The starting design is a 93-residue minibinder that rests two helices against a helical target, an LTXXQ motif family protein from Flavobacteriaceae. All structures and binding outcomes here are computed predictions, not measurements.

Target: MKKLILLTCFLVLTAFANAQDKDRGERIKALKVAFITERLELSESEAQKFWPIYNTFEESYHKLRKQSYEKRKKENLESLSEEEAKTLLTEMSVIENQKHKLREQFTKDLLKAIPAKKIILLKATEDAFNKRMFEEYKKRRQKKEERP

Starting design: DKETAKEIFIYFVQLFKDFLKELTNELIKLMDKIFNKRFGHDNDDDHDDDSDDDDDDSDSDDDADDMMEFMMFIFFVLDDLEDIAEALLRALQ

This is the structural model for those sequences.
């Protein structure tokens, strides 16, 4: 009994260590870079300007999304006092304004780097990448199940 | 006895592998629903109730984007775990 529990814990820990493989994350990022660059038809000059702006924005915006989520999750909403509710509403509004300003700055920076027509297509291109990755995953899994 | 313990361990690894397979299939179904609901307007034959709740709530869109990224990461983790379990079963048999 104790040996089986230890082996199960070891298998879980081994899987967890594999799940933290940085090489997989870097390959997915490289695929995203290639996909968006090709789909938006970014020239070499455009891509050299676009990607630093995009990566900086994504990092900053992700932090703001995380902050917003933590504030909504952390509170026991049914037990809030009126003053705690007012404070939470104010804090959420501040984060939303920060997200809006960050998106405005992102658009301003992108206009210096690529045509506005390509900026308009950026969100749809990101969605297409996510869909492509999911469809490719499903195809690979189906082929894996067909093997003996 | 050591042979009995080995057989029990093989049984639990097989059970774990089957569980991962079922979990992955259920998550694929969930992700299909999410993608169809969010990106499923690929044909133009129906315009039923356009603009229902398509406000600019950035938190809702952000949370959905975060969930999809997390789910893709989880799919790769589950795939790795299943491969490890399979490799372990082959080595023990």
């Amino acid at each position: 009994m104790k040996k089986l529990i230890l082996l199960t814990c070891f298998l879980v820990l081994t899987a967890f260590a594999n799940a933290q493989d940085k090489d997989r994350g870097e390959r997915i990022k490289a695929l995203k870079v290639a996909f968006i660059t090709e789909r938006l038809e970014l020239s070499e000059s455009e891509a050299q300007k676009f990607w630093p702006i995009y990566n900086t924005f994504e990092e900053s915006y992700h932090k703001l999304r995380k902050q917003s989520y933590e504030k909504r999750k952390k509170e026991n909403l049914e037990s809030l006092s009126e003053e705690e509710a007012k404070t939470l509403l104010t804090e959420m509004s501040v984060i939303e304004n920060q997200k809006h300003k960050l998106r405005e700055q992102f658009t301003k920076d992108l206009l210096k780097a690529i045509p506005a027509k390509k900026i308009i297509l950026l969100k749809a291109t990101e969605d297409a990448f996510n869909k492509r990755m999911f469809e490719e995953y499903k195809k690979r899994r189906q082929k894996k199940e067909e093997r003996p | 006895d050591k042979e009995t313990a080995k057989e029990i361990f093989i049984y639990f690894v097989q059970l774990f592998k089957d569980f991962l397979k079922e979990l992955t299939n259920e998550l694929i179904k969930l992700m299909d629903k999410i993608f169809n609901k969010r990106f499923g307007h690929d044909n133009d034959d129906d315009h039923d109730d356009d603009s229902d709740d398509d406000d600019d709530d950035s938190d809702s869109d952000d949370d959905a984007d975060d969930m999809m990224e997390f789910m893709m990461f989880i799919f790769f983790v589950l795939d790795d775990l299943e491969d490890i379990a399979e490799a372990l079963l082959r080595a023990l048999q």

The binder's first helix lays I28, M31, D32 and F35 along the target face bearing F134, Y137 and K138. Its second helix adds M72, F75 and F76 nearby, while its acidic side chains pair with target lysines and arginines. Each variant is compared with the reference, the best design so far.

## Variant 1: D32F and D79N

Binder D32 touches the target's F134 and forms a salt bridge with K138, while D79 lies against Y137 and pairs with R141. With both swaps installed, the design is predicted to be a far inferior binder. No reliable bound arrangement emerges. Losing the charge pairs may be responsible, but the swaps cannot be judged separately.

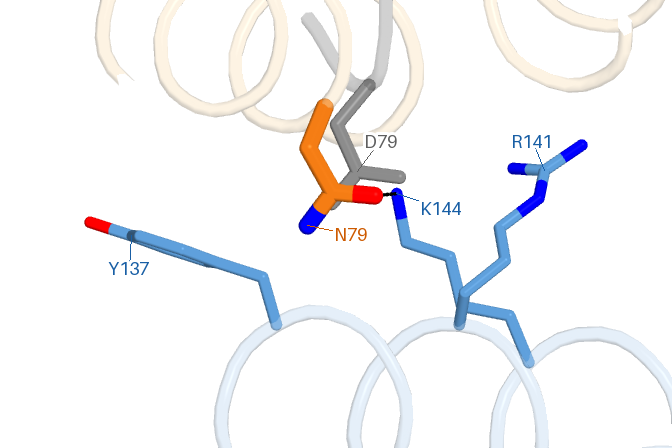
D79N beside target Y137, R141 and K144, with the old side chain gray, the new one orange and target residues blue. Here and below, any dashes link polar atoms that lie close in one sampled model; the text follows the consensus of the predictions, so the two can differ.

## Variant 2: D62G and E82Y

Binder D62 hydrogen-bonds to the target's Y61, leans on R65 and pairs with K99; E82 pairs with R141. These swaps leave predicted binding about level with the reference. G62 only grazes R65, and Y82 finds no lasting partner. Both salt bridges appear dispensable here, though shifts elsewhere in the interface may compensate.

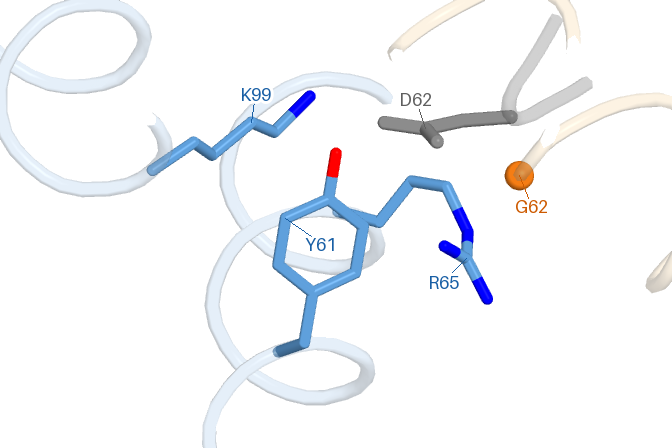
D62G with target Y61, R65 and K99.

## Variant 3: F9L and D83E

Binder F9 makes no consistent target contact, and D83 pairs with the target's K144. The modeled complex suggests that these swaps scarcely change binding. L9 also stays clear of the target, and the longer E83 merely brushes K144, so that salt bridge probably contributes little.

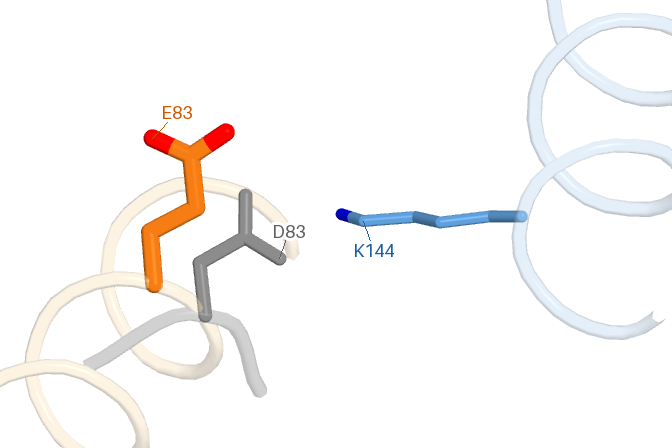
D83E with target K144.

## Variant 4: D32Y and D62Y

Tyrosines replace binder D32, which meets the target's F134 and K138, and D62, which meets Y61, R65 and K99. Computationally, this variant binds far less favorably than the reference. Its placement is too uncertain to read contacts from. Since glycine was tolerated at 62, lost charge there is an unlikely explanation alone; added bulk or the second aromatic swap at 32 may matter more.

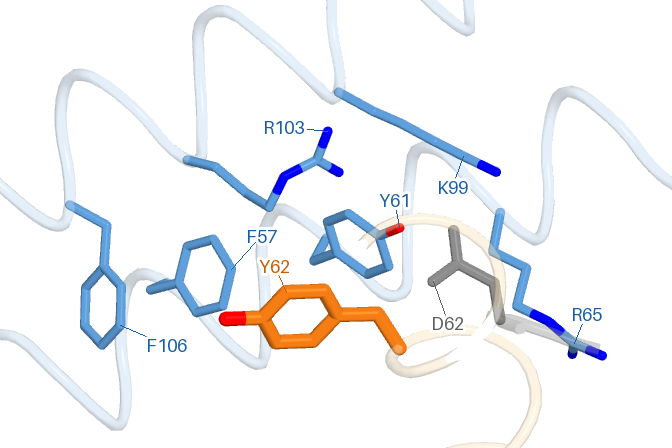
D62Y with target F57, Y61, R65, K99, R103 and F106.

## Variant 5: S58R and D59N

Binder S58 hydrogen-bonds to the target's E96 and K99. D59 hydrogen-bonds to S68 and pairs with R72 and K99, but sits near the negative E96. Predicted binding improves under these swaps, and this variant becomes the reference.

R58 lies against target R103 despite their shared charge. N59 keeps contact with R72 and hydrogen-bonds to S68, E96 and K99. A neutral amide can both donate and accept hydrogen bonds, plausibly turning repulsion from E96 into attraction, although either swap could supply the gain.

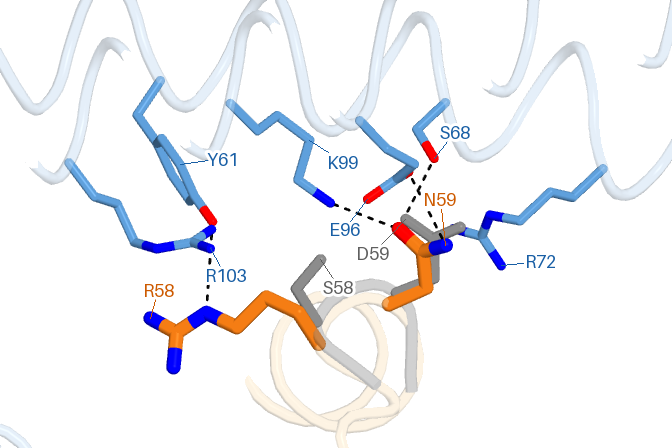
D59N and S58R with target Y61, S68, R72, E96, K99 and R103.

## Variant 6: D66T and L81I

Binder D66 forms a salt bridge with the target's R65, and L81 just reaches A17. With these swaps, the design is expected to be an equivalent binder. T66 hydrogen-bonds to R65, apparently an adequate substitute for the charge pair, while I81 remains marginal.

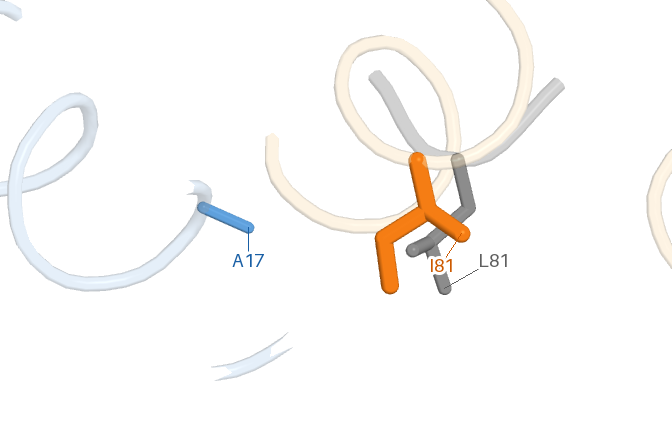
L81I with target A17.

## Variant 7: F76Q and D79S

Binder F76 nestles against the target's R24, I28 and Y137, while D79 hydrogen-bonds to Y137 and pairs with R141. These swaps bring predicted binding below the reference. Q76 hydrogen-bonds to R24 and still touches Y137 but leaves target I28; S79 only skims K144. Reduced nonpolar contact and the missing R141 salt bridge are both plausible causes.

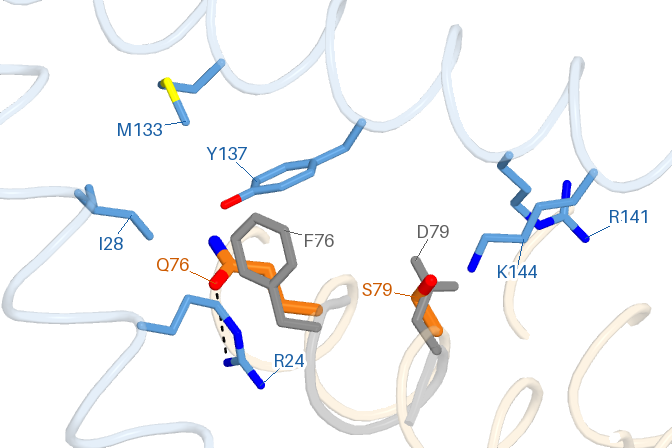
F76Q and D79S with target R24, I28, M133, Y137, R141 and K144.

## Variant 8: F39K and D80E

Binder F39 rests on the target's D127, and D80 pairs with R24. The model suggests essentially unchanged binding. K39 sits near the similarly charged K131, and E80 holds no steady contact. Neither original interaction seems essential.

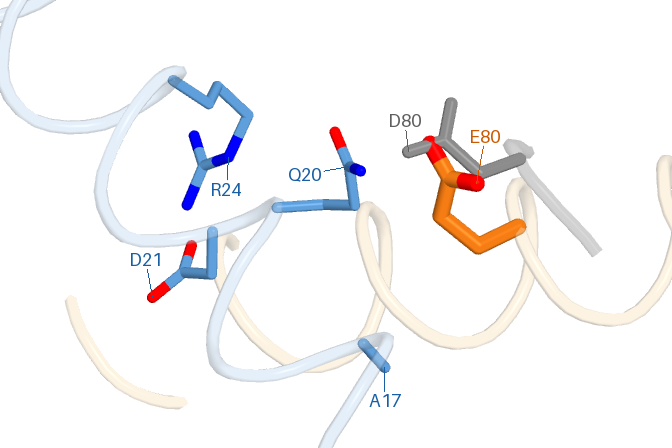
D80E with target A17, Q20, D21 and R24.

## Variant 9: L15E and F35V

Binder L15 has no lasting target contact, while F35 spreads across the target's N130, K131 and F134. Computationally, this variant binds more favorably and becomes the reference, carrying both swaps forward alongside S58R and D59N.

E15 stays off the interface, and V35 keeps only F134. Elsewhere, binder R38 gains a salt bridge with target D127, F39 reaches K131, and D63 meets Y69. The smaller valine may let the helix settle differently, but a contribution from L15E cannot be excluded.

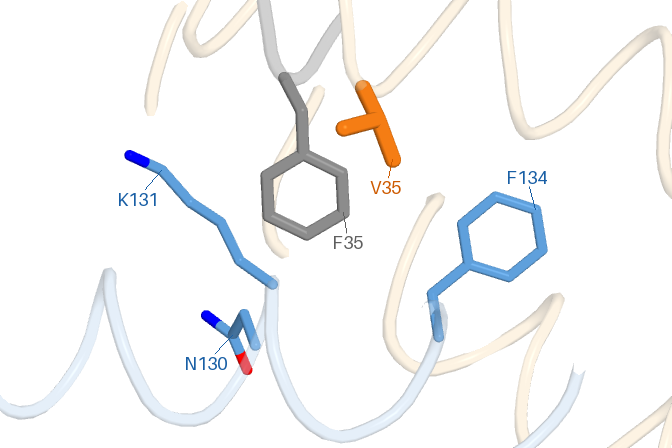
F35V with target N130, K131 and F134.

## Variant 10: D79L and I84K

Binder D79 hydrogen-bonds to the target's Y137 and pairs with R141; I84 lies against F16. Predicted binding is severely impaired. L79 still touches Y137 and R141 but can form neither polar bond, and K84 brings a charge beside the nonpolar F16. Every variant replacing D79 has lost ground, which suggests its carboxylate matters, though each carried a second swap.

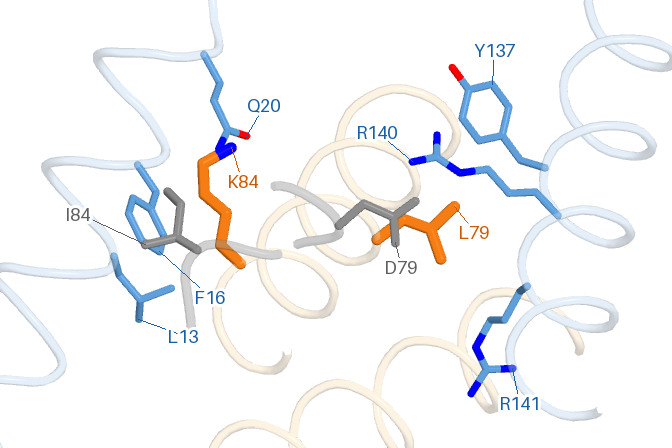
D79L and I84K with target L13, F16, Q20, Y137, R140 and R141.

## Variant 11: D63E and V77D

Binder D63 touches the target's Y69 and pairs with R72, while V77 leans on R24. With both swaps installed, the design is predicted to be a much poorer binder. E63 keeps R72 but loses Y69, and D77 gains a salt bridge with R24. The contacts do not readily explain so large a drop, although placing a charge among nonpolar neighbors at 77 could be costly.

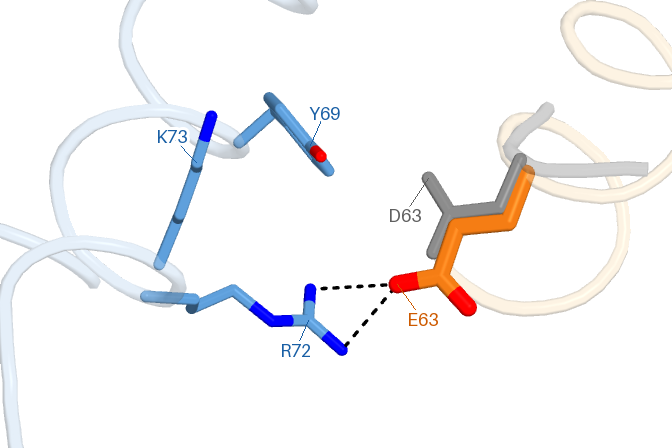
D63E with target Y69, R72 and K73.

## Variant 12: R58W and D62N

Binder R58 lies along the target's R103, and D62 engages Y61, R65 and K99. These swaps send predicted binding far below the reference. W58 finds no stable partner, N62 only rests on Y61, and binder N59 loses R72 and K99. Because D62G was tolerated, albeit in an earlier reference, disruption of this polar cluster by tryptophan is a reasonable but unproven explanation.

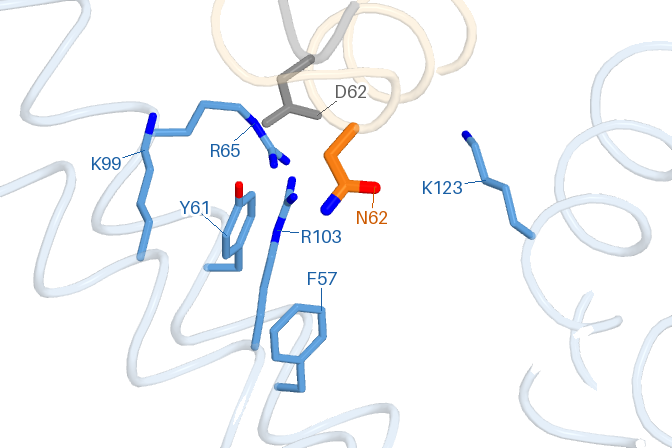
D62N with target F57, Y61, R65, K99, R103 and K123.

## Variant 13: Y11E and F75L

Binder Y11 has no consistent target contact, and F75 sits against the target's F134 and Y137. The modeled complex suggests little change in binding. E11 makes no steady contact either, and L75 retains Y137, so a smaller nonpolar side chain seems sufficient.

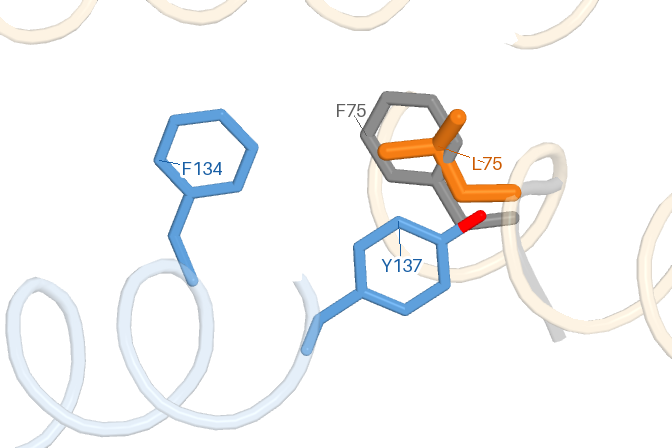
F75L with target F134 and Y137.

## Variant 14: D63E and F76I

Binder D63 meets the target's Y69 and R72, and F76 covers target I28 and M133. Computationally, this variant binds less favorably than the reference. E63 again keeps R72 and loses Y69. I76 touches R24 and I28 but misses M133, and binder D79 loses its hydrogen bond to Y137. Both positions have now featured in repeated setbacks, so extra length at 63, loss of the ring at 76, or both may be responsible.

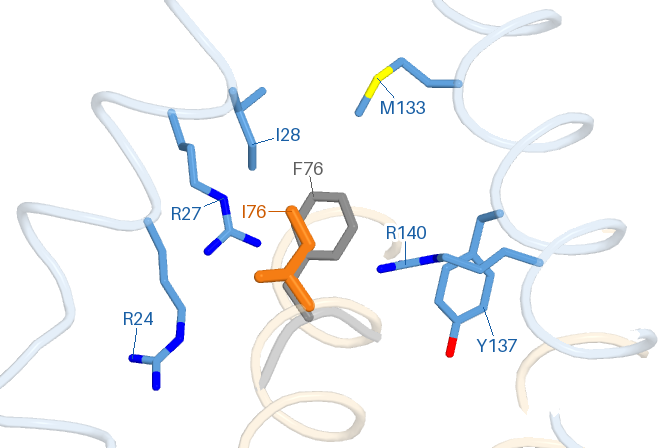
F76I with target R24, R27, I28, M133, Y137 and R140.

## Variant 15: F75L and V77F

Binder F75 contacts the target's F134 and Y137, and V77 contacts R24. Predicted binding is preserved. L75 reaches both aromatic partners, while F77 rests on A17. Compared with the aspartate variant, this hints that position 77 accepts bulk more readily than negative charge.

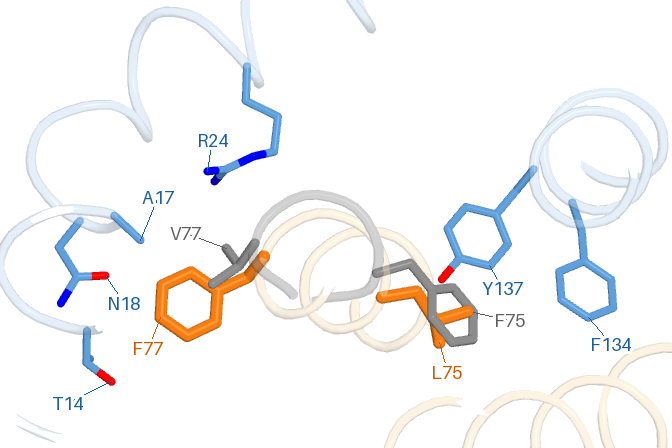
F75L and V77F with target T14, A17, N18, R24, F134 and Y137.

## Variant 16: T24I and E82M

Binder T24 touches the target's R141, with which E82 forms a salt bridge. With these swaps, the design is expected to be a comparable binder. I24 adds contact with Y137, while M82 barely reaches R141. As with E82Y, the charge at 82 appears optional.

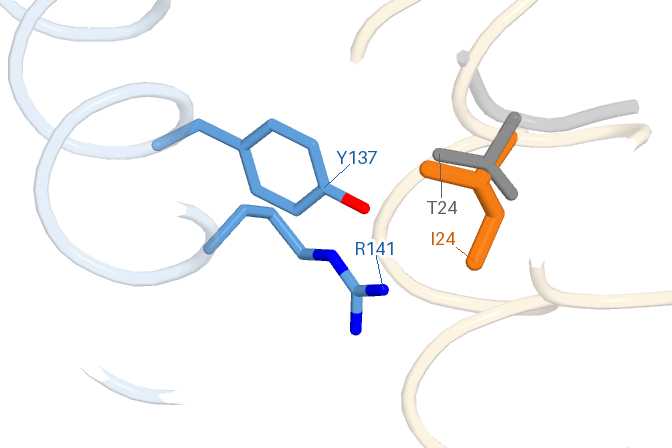
T24I with target Y137 and R141.

## What the target wants

The best design is variant 9, which carries L15E, F35V, S58R and D59N. It has a confidently modeled interface and is predicted to bind far better than the start.

Final design: DKETAKEIFIYFVQEFKDFLKELTNELIKLMDKIVNKRFGHDNDDDHDDDSDDDDDDRNSDDDADDMMEFMMFIFFVLDDLEDIAEALLRALQ

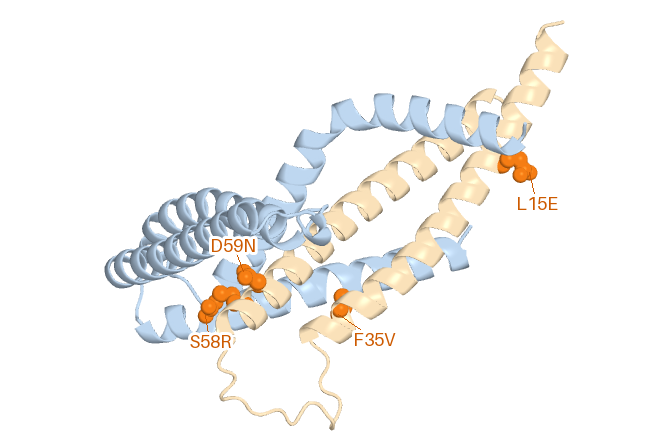
The final complex, with the target pale blue, the binder pale orange and side chains that differ from the start as orange spheres.

The predictions favor nonpolar coverage of the target's M133, F134 and Y137, supplied by binder I28, M31, V35, M72, F75 and F76. Leucine serves at 75, whereas phenylalanine remains the best-supported choice at 76. Binder F12, F16, L81 and I84 cover another nonpolar patch, formed by target I5, F10, L13 and F16.

Around this packing, the predictions favor aspartates at binder positions 32, 63 and 79, facing target K138, R72 and R141. Near the mixed charges of target E96, K99 and R103, they favor arginine at 58 together with a neutral asparagine at 59. The binder's salt bridges from 66, 80, 82 and 83 appear more forgiving.

The changes to avoid are aromatics at 32, tyrosine or asparagine at 62, tryptophan at 58, glutamate at 63, aspartate at 77, lysine at 84, and loss of F76 or D79. Because every swap was made in a pair, these position-by-position preferences remain inferences.